Mutating a helical minibinder against NifX

The starting design is a 73-residue minibinder that lays two helices against the protein NifX from Herbaspirillum seropedicae.

Target sequence: MPWRWPRPFKEKAMKVAFATQELQRVEAHFGWAKNLAVFELWPNGYSFVQTHSFDGDLKEDGDEDKLAPKIEAIKECAILYVAAIGGSGAARVVANRIHPVKVAQAEPILDILDKLQEVLKGTPAPWLRKAMQKGQERVINFEEEV

Starting binder: SLEALRRYLRIQLRLYAEVIRYLRNKKGASEEEIREVKERLADWLEFDIQIGIIEERRARRRRRAAGGGGAAQ

Co-folded model of the target and the binder:
């Protein structure tokens, strides 16, 4: 009995944010980032969504409301790539179901996206599968039958 | 390389451990918050363990390939 319909395509898509100063590399501490660049990513590719720009006079991520605009800007993202992030900022990022990921060096954003796209074609690691679940959030409705 | 991937994974393990320490020292942090970060850390640790197993398999294959030609040493 095939009454159940496939959900509309957008499953497997997820949004990924990058903390960046010059929009090319992940070279920014989250608390001081001039820009949060957002891409949408799926197994067949990725596309740029938007850049959120911020006042560059923030100091550390320890101050309360100075992080709130950055968290709100990436609230729909599953992953946040940073060069550095403090414990307070990281805890808030995790609380919003976002995976902070620290890069070892200022890696180009497009290189990260190319690698992620390849990983999504195969079998993602456990952390990435959990991150993908946010983009695949299920809507419970009364039309679902056994 | 697998060495570069393991260094990358160790960076994440340290990051998530630091978040746990922050939450444990923060007044009012909930057990649910801490449990969530611990679950994330466990996922990264599982990944690191999986990569370690792959490294050992590759090391064994290299020893067999080299040992097949150089077992006299």
């Amino acid at each position: 009995m095939p009454w159940r319909w496939p959900r509309p395509f957008k499953e497997k898509a997820m949004k990924v944010a990058f903390a960046t100063q010059e929009l090319q590399r992940v070279e920014a501490h989250f608390g001081w980032a001039k820009n949060l660049a957002v891409f949408e990513l799926w197994p067949n590719g990725y596309s740029f969504v938007q850049t959120h720009s911020f006042d560059g006079d923030l100091k550390e991520d320890g101050d309360e409301d100075k992080l709130a605009p950055k968290i709100e800007a990436i609230k729909e993202c599953a992953i946040l790539y940073v060069a550095a992030i403090g414990g307070s900022g990281a805890a808030r990022v995790v609380a919003n179901r976002i995976h902070p990921v620290k890069v070892a060096q200022a890696e180009p954003i497009l290189d990260i996206l190319d690698k992620l796209q390849e990983v999504l074609k195969g079998t993602p690691a456990p952390w990435l599968r959990k991150a993908m679940q946010k983009g695949q959030e299920r809507v419970i409705n009364f039309e679902e039958e056994v | 390389s697998l060495e570069a991937l393991r260094r990358y994974l160790r960076i994440q393990l340290r990051l998530y451990a630091e978040v746990i320490r922050y939450l444990r020292n923060k007044k009012g942090a909930s057990e649910e918050e801490i449990r969530e970060v611990k679950e994330r850390l466990a996922d990264w640790l599982e990944f690191d363990i999986q990569i370690g197993i792959i490294e050992e398999r590759r090391a064994r294959r290299r020893r067999r390939a080299a040992g097949g030609g150089g077992a006299a040493q």

Every structure and binding outcome here comes from computation, and none from experiment.

On the binder's first helix, Tyr8, Ile11, Gln12, Leu15 and Tyr16 follow the target from Pro100 to Ala104, while Val19, Tyr22 and Leu23 gather around target Ala91. On the second, Arg40 hydrogen-bonds to the target backbone, and Asp43, Trp44, Glu46 and Phe47 cover target Ala125 to Trp127. Each trial mutates the best binder so far, called the reference, and is compared with it.

1. Gln12Met and Trp44Met replace two residues that touch target Val101. Gln12 also hydrogen-bonds to the backbone of target Lys102, and Trp44 meets target Trp127. Should the binder carry both mutations, its predicted affinity falls sharply. The model finds no reliable placement for it. Losing a hydrogen bond and a broad ring together may loosen both helices.

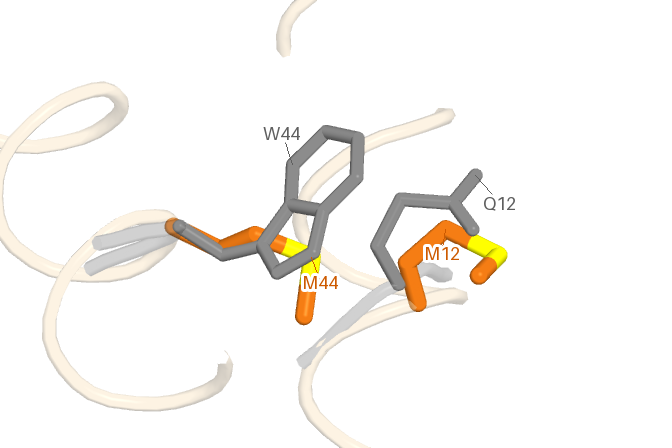
Gln12Met and Trp44Met, with the old binder laid onto the new pose, old side chains gray and new ones orange; target residues, blue in close-ups, are too distant to appear. In every panel, a dashed line is a polar contact in that particular model; some don't hold up in repeat predictions, and the text doesn't count them.

2. Gln12Tyr and Gln50Phe put rings in place of the amide bonded to target Lys102 and another that grazes target Pro126. Following these mutations, the binder is expected to bind far less tightly. Its position is uncertain, so no contacts explain the loss.

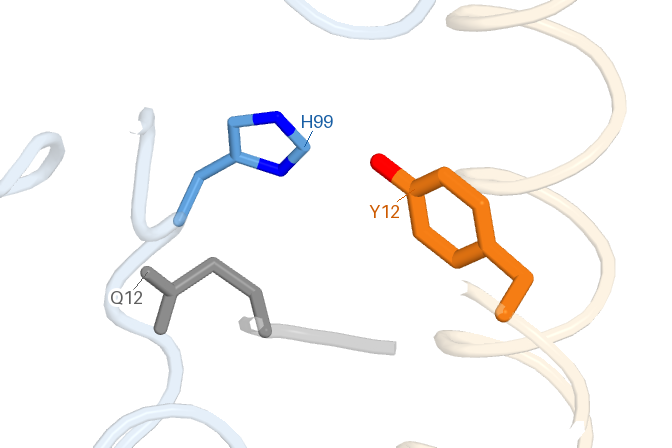
Gln12Tyr near target His99, with the old binder laid onto the new pose.

3. Asp43Phe and Phe47Val alter two neighbors of target Trp127. Asp43 also touches target Pro126 and forms a salt bridge with Lys130, while Phe47 reaches target Ala125. It would seem that the pair leaves predicted affinity much lower. No dependable complex emerges, perhaps because a charge pair and an aromatic contact disappear from the same patch.

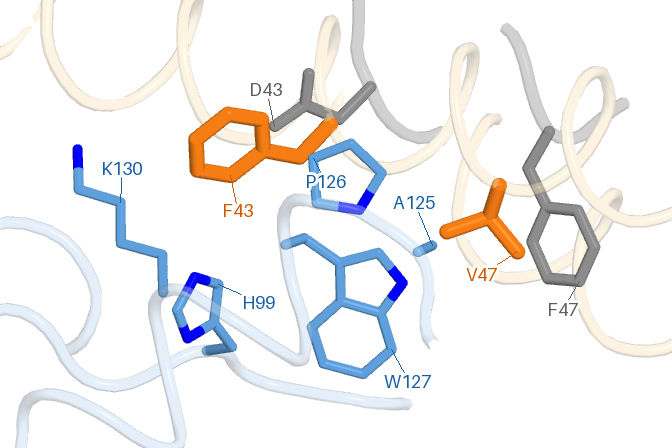
Asp43Phe and Phe47Val with target Ala125, Pro126, Trp127 and Lys130.

4. Arg40Ile removes a side chain that hydrogen-bonds to the backbone of target Val94 and Ile98, and Asp43Glu lengthens the partner of target Lys130. Against the target, this makes for a far worse binder in the model. Glu43 keeps the salt bridge and bonds to the backbone of target Trp127, but Ile40 touches only target His99. Binder Leu15, Val37 and Trp44 also lose contacts, suggesting a poorer fit across both helices.

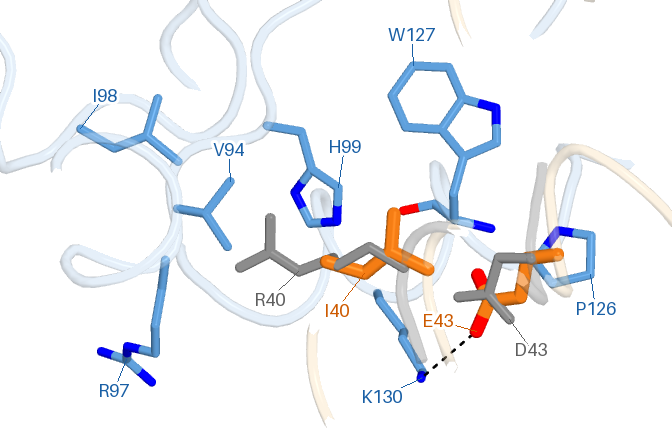
Asp43Glu and Arg40Ile with target Val94, Ile98, His99, Trp127 and Lys130.

5. Tyr8Arg, Ile11Gln and Gln12Ala change residues lying along target Val101, Lys102 and Ala104, while Arg40Tyr replaces the backbone-bonding arginine. Predicted affinity is roughly retained, and the reference stays. The binder shifts: Ala12 has no lasting contact and Arg8 nears the like charge of target Lys115, but Tyr40 hydrogen-bonds to target Arg97, and binder Leu15, Tyr16 and Val19 find new partners. These gains may offset the losses, so neither Gln12 nor Arg40 appears indispensable.

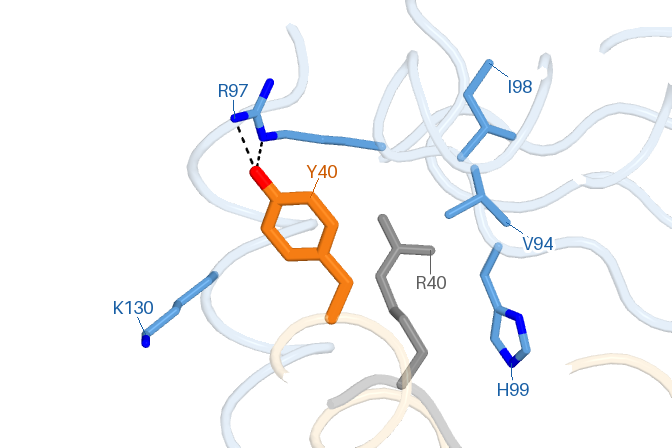
Arg40Tyr with target Val94, Arg97, Ile98 and His99.

6. Val19Ile enlarges a residue resting on target Ala91, and Gln50Met replaces one that brushes target Pro126. With this pair, the binder is predicted to bind slightly more tightly, and it becomes the reference. Ile19 reaches target Ala90 as well as Ala91, whereas Met50 makes no lasting contact. The extra methyl group plausibly fills space over these small alanines, although neither mutation is tested alone.

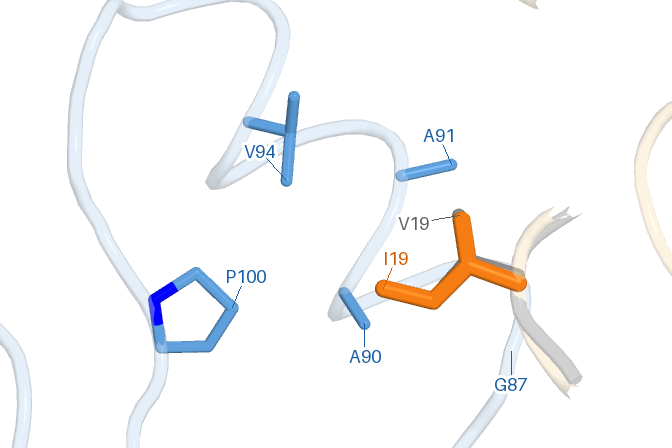
Val19Ile with target Gly87, Ala90, Ala91 and Val94.

7. Trp44Tyr changes the ring against target Val101 and Trp127, and Met50Gln reverts a residue with no stable partner. Should the binder carry these mutations, its computed affinity drops steeply. Tyr44 turns to target His99 and hydrogen-bonds to it, while Gln50 stays unengaged. Binder positions 43 and 44 both lose touch with target Trp127, a likely cost.

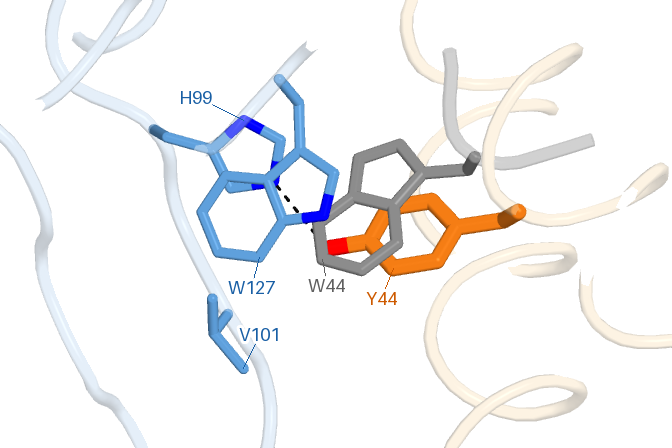
Trp44Tyr with target His99, Val101 and Trp127.

8. Gln12Tyr and Arg40Leu replace the side chains that bond to the target backbone at Lys102 and at Val94 and Ile98, respectively. Following this change, the binder is predicted to bind much less tightly. It cannot be placed with confidence; possibly these bonds go without the compensation seen in trial 5.

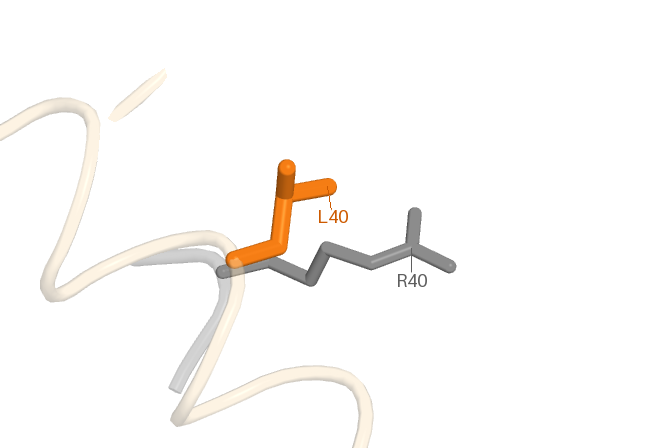
Arg40Leu, with the old binder laid onto the new pose and no target residue near enough to draw.

9. Ile19Val trims the contact with target Ala90 and Ala91, and Arg40Glu reverses the charge beside target Val94 and Ile98. It would seem that these mutations leave modelled affinity far lower. The pose is unresolved. Since valine serves in the starting design, suspicion falls on glutamate, which cannot donate hydrogen bonds to backbone carbonyls.

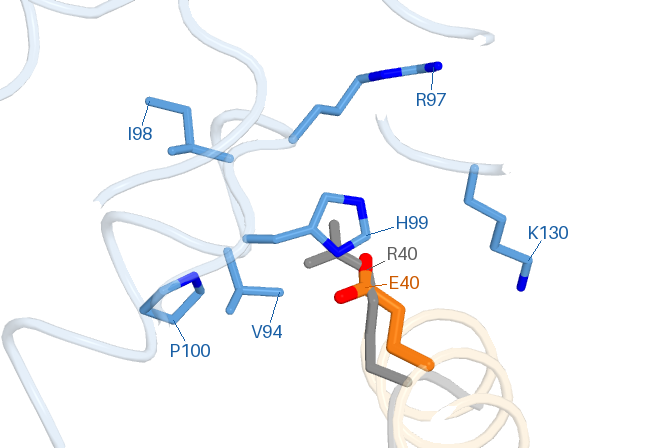
Arg40Glu with target Val94, Arg97, Ile98 and His99.

10. Arg14Ser alters a residue with no regular target contact, while Arg40Ile, Asp43Glu and Trp44Phe rework the face that meets target Val94, Val101, Trp127 and Lys130. The set makes for a much worse predicted binder. Ile40 and Glu43 sit much as in trial 4, and Phe44 keeps only target Trp127. Binder Phe47 loses target Ala125 and Trp127, so reduced aromatic packing may outweigh a new salt bridge from binder Glu39 to target Lys130.

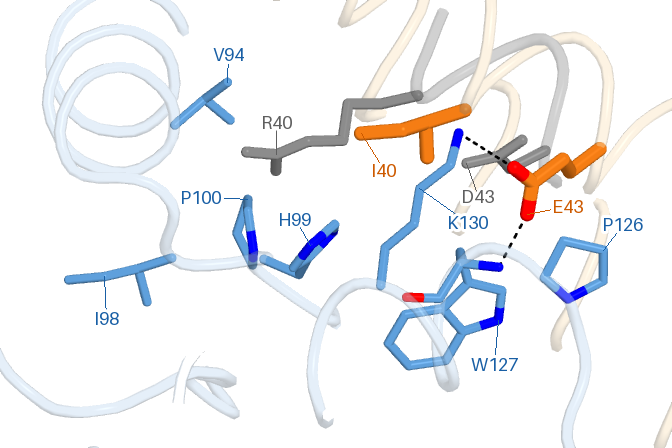
Asp43Glu and Arg40Ile with target Val94, His99, Pro126, Trp127 and Lys130.

11. Met50Gln and Ile51Met change adjacent residues, neither in sustained contact with the target. Predicted affinity improves over the reference, and both mutations are carried forward. In a shifted pose, Met51 lies against target Lys115, Leu116 and Val119, while Gln50 touches Val119 and bonds to the backbone of target Thr123. Long, flexible methionine may reach a surface that branched isoleucine cannot, drawing Gln50 in with it, though their contributions are not separated.

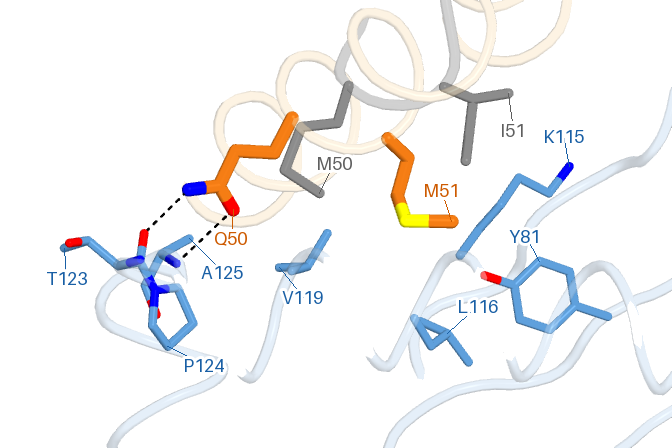
Ile51Met and Met50Gln with target Lys115, Leu116, Val119 and Thr123, the old binder laid onto the new pose.

12. Arg40Ile and Trp44Tyr act on this shifted interface. Arg40 now bonds to the backbone of target Val94 beside the like charge of Arg97, and Trp44 spans target Val94, Arg97 to Pro100, and Trp127. With these mutations, the binder is expected to bind far more loosely. The pose moves again, leaving both new residues touching only target His99 and taking binder Phe47 off target Ile79. The smaller side chains may be unable to hold the previous arrangement unaided.

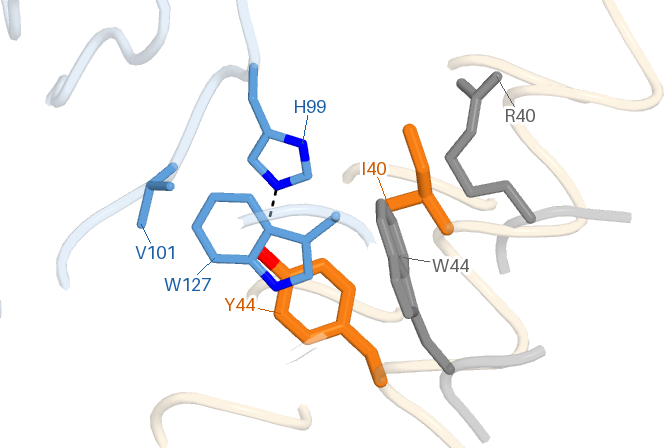
Trp44Tyr and Arg40Ile with target His99, Val101 and Trp127, the old binder laid onto the new pose.

13. Arg40Asp reverses the charge next to target Arg97, and Ile54Tyr enlarges a residue lying on target Lys115 and Glu118. Should the binder carry both, its predicted affinity falls. Asp40 forms a salt bridge with Arg97, and Tyr54 touches target Glu118 and Val119. However, binder Ile19 loses target Ala91 and binder Phe47 loses Val119, suggesting that the favorable charge pair does not repay the disturbed packing.

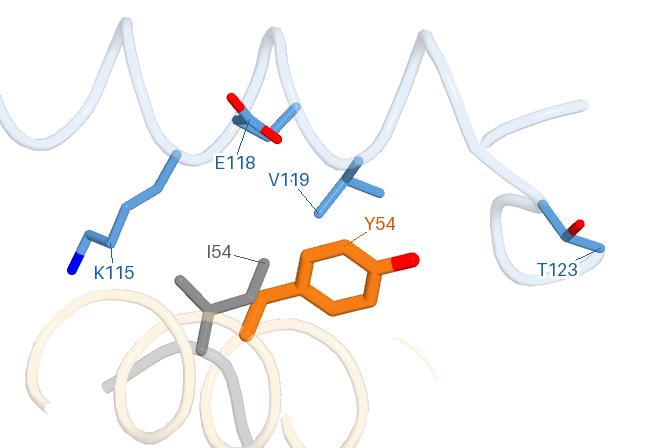
Ile54Tyr with target Lys115, Glu118, Val119 and Thr123.

14. Glu18Asp and Arg58Trp accompany Arg40Ile and Trp44Tyr, the pair beside target Val94 and Arg97. Glu18 only skims target Ile85 and Gly87, while Arg58 touches target Lys115 and pairs with Glu118. Together the mutations make for a better predicted binder, which becomes the reference. Trp58 covers target Asp111, Asp114 and Lys115 and hydrogen-bonds to Glu118. Ile40 rests on target Val94 and Arg97, and Tyr44 bonds to the backbone of target Ile98 while retaining Trp127. Only Asp18 and Trp58 distinguish this design from trial 12, and the contacts point to Trp58 as the likelier source of support.

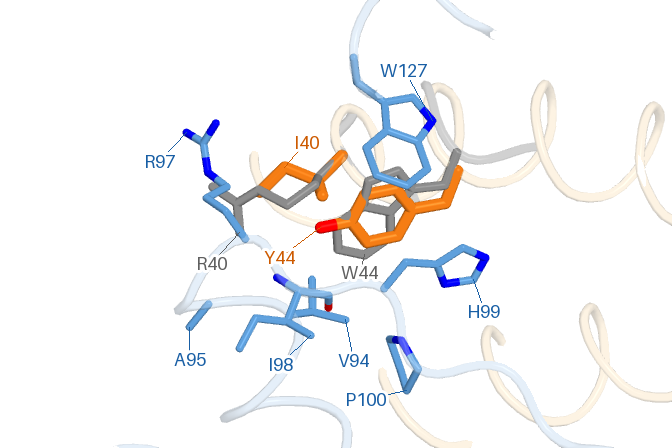
Trp44Tyr and Arg40Ile with target Val94, Arg97, Ile98, His99 and Trp127.

15. Ile40Phe, Phe47Tyr, Gln50Glu and Trp58Lys all alter the second helix. Ile40 and Trp58 sit as just described, Phe47 nestles among target Ile79, His99, Leu116, Val119, Trp127 and Leu128, and Gln50 bonds to the target backbone at Thr123 and Ala125. It would seem that the set leaves computed affinity much lower. The binder shifts, and although Phe40 gains contacts, Tyr47 loses Ile79, His99 and Leu128, Glu50 lacks the backbone bonds, and Lys58 scarcely reaches target Glu118. A hydroxyl in a largely nonpolar pocket, a lost amide donor and a missing indole could each contribute.

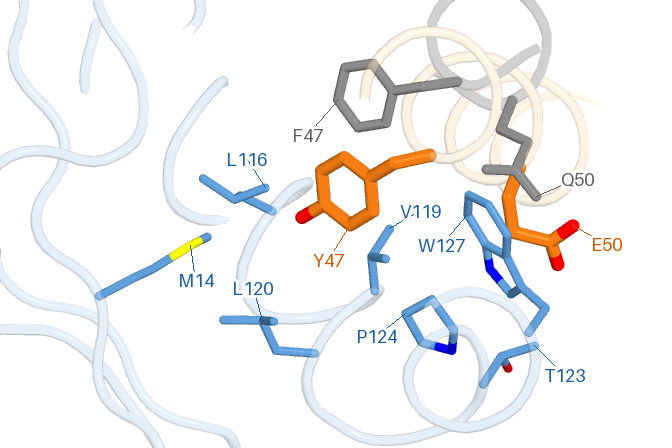
Phe47Tyr and Gln50Glu with target Leu116, Val119, Thr123, Pro124 and Trp127.

The best design overall is that of trial 14, carrying Glu18Asp, Val19Ile, Arg40Ile, Trp44Tyr, Ile51Met and Arg58Trp. It is predicted to bind far better than the starting design, and its interface is modelled with confidence.

Final binder: SLEALRRYLRIQLRLYADIIRYLRNKKGASEEEIREVKEILADYLEFDIQMGIIEERWARRRRRAAGGGGAAQ

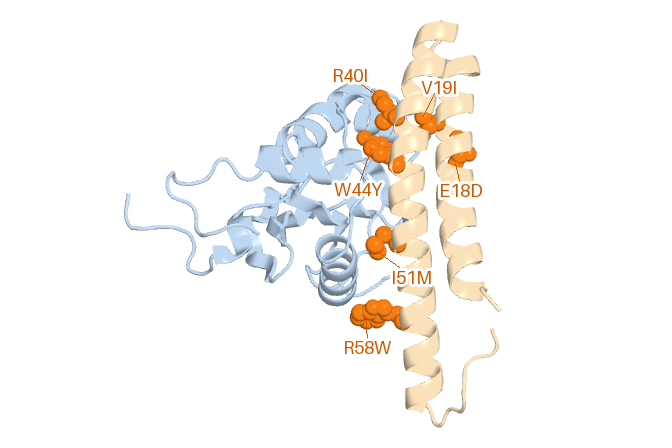
The final complex, with the target pale blue, the binder pale orange and side chains that differ from the start as orange spheres.

Against NifX, the predictions favor a binder whose second helix packs along much of its length. That means phenylalanine at 47 in the pocket beside target Trp127, an aromatic residue at 44, and methionine at 51, isoleucine at 54 and tryptophan at 58 along the target helix from Asp111 to Val119. Polar groups complete the fit: binder Gln50 and Tyr44 bond to the target backbone, and binder Arg57 and Arg61 pair with target Glu118. On the first helix, the favored design keeps Gln12 bonded to target Lys102, Leu15 against target Ile85 and Pro100, and Ile19, Tyr22 and Leu23 around target Ala91.

The predictions disfavor the combinations that replace binder Phe47 or Asp43, put an acid at 40, or put tyrosine at 12, though none of these changes is tested alone. Isoleucine at 40 with tyrosine at 44 is favored only alongside Asp18 and Trp58, so these positions are best chosen together with the residues that seem to hold the pose.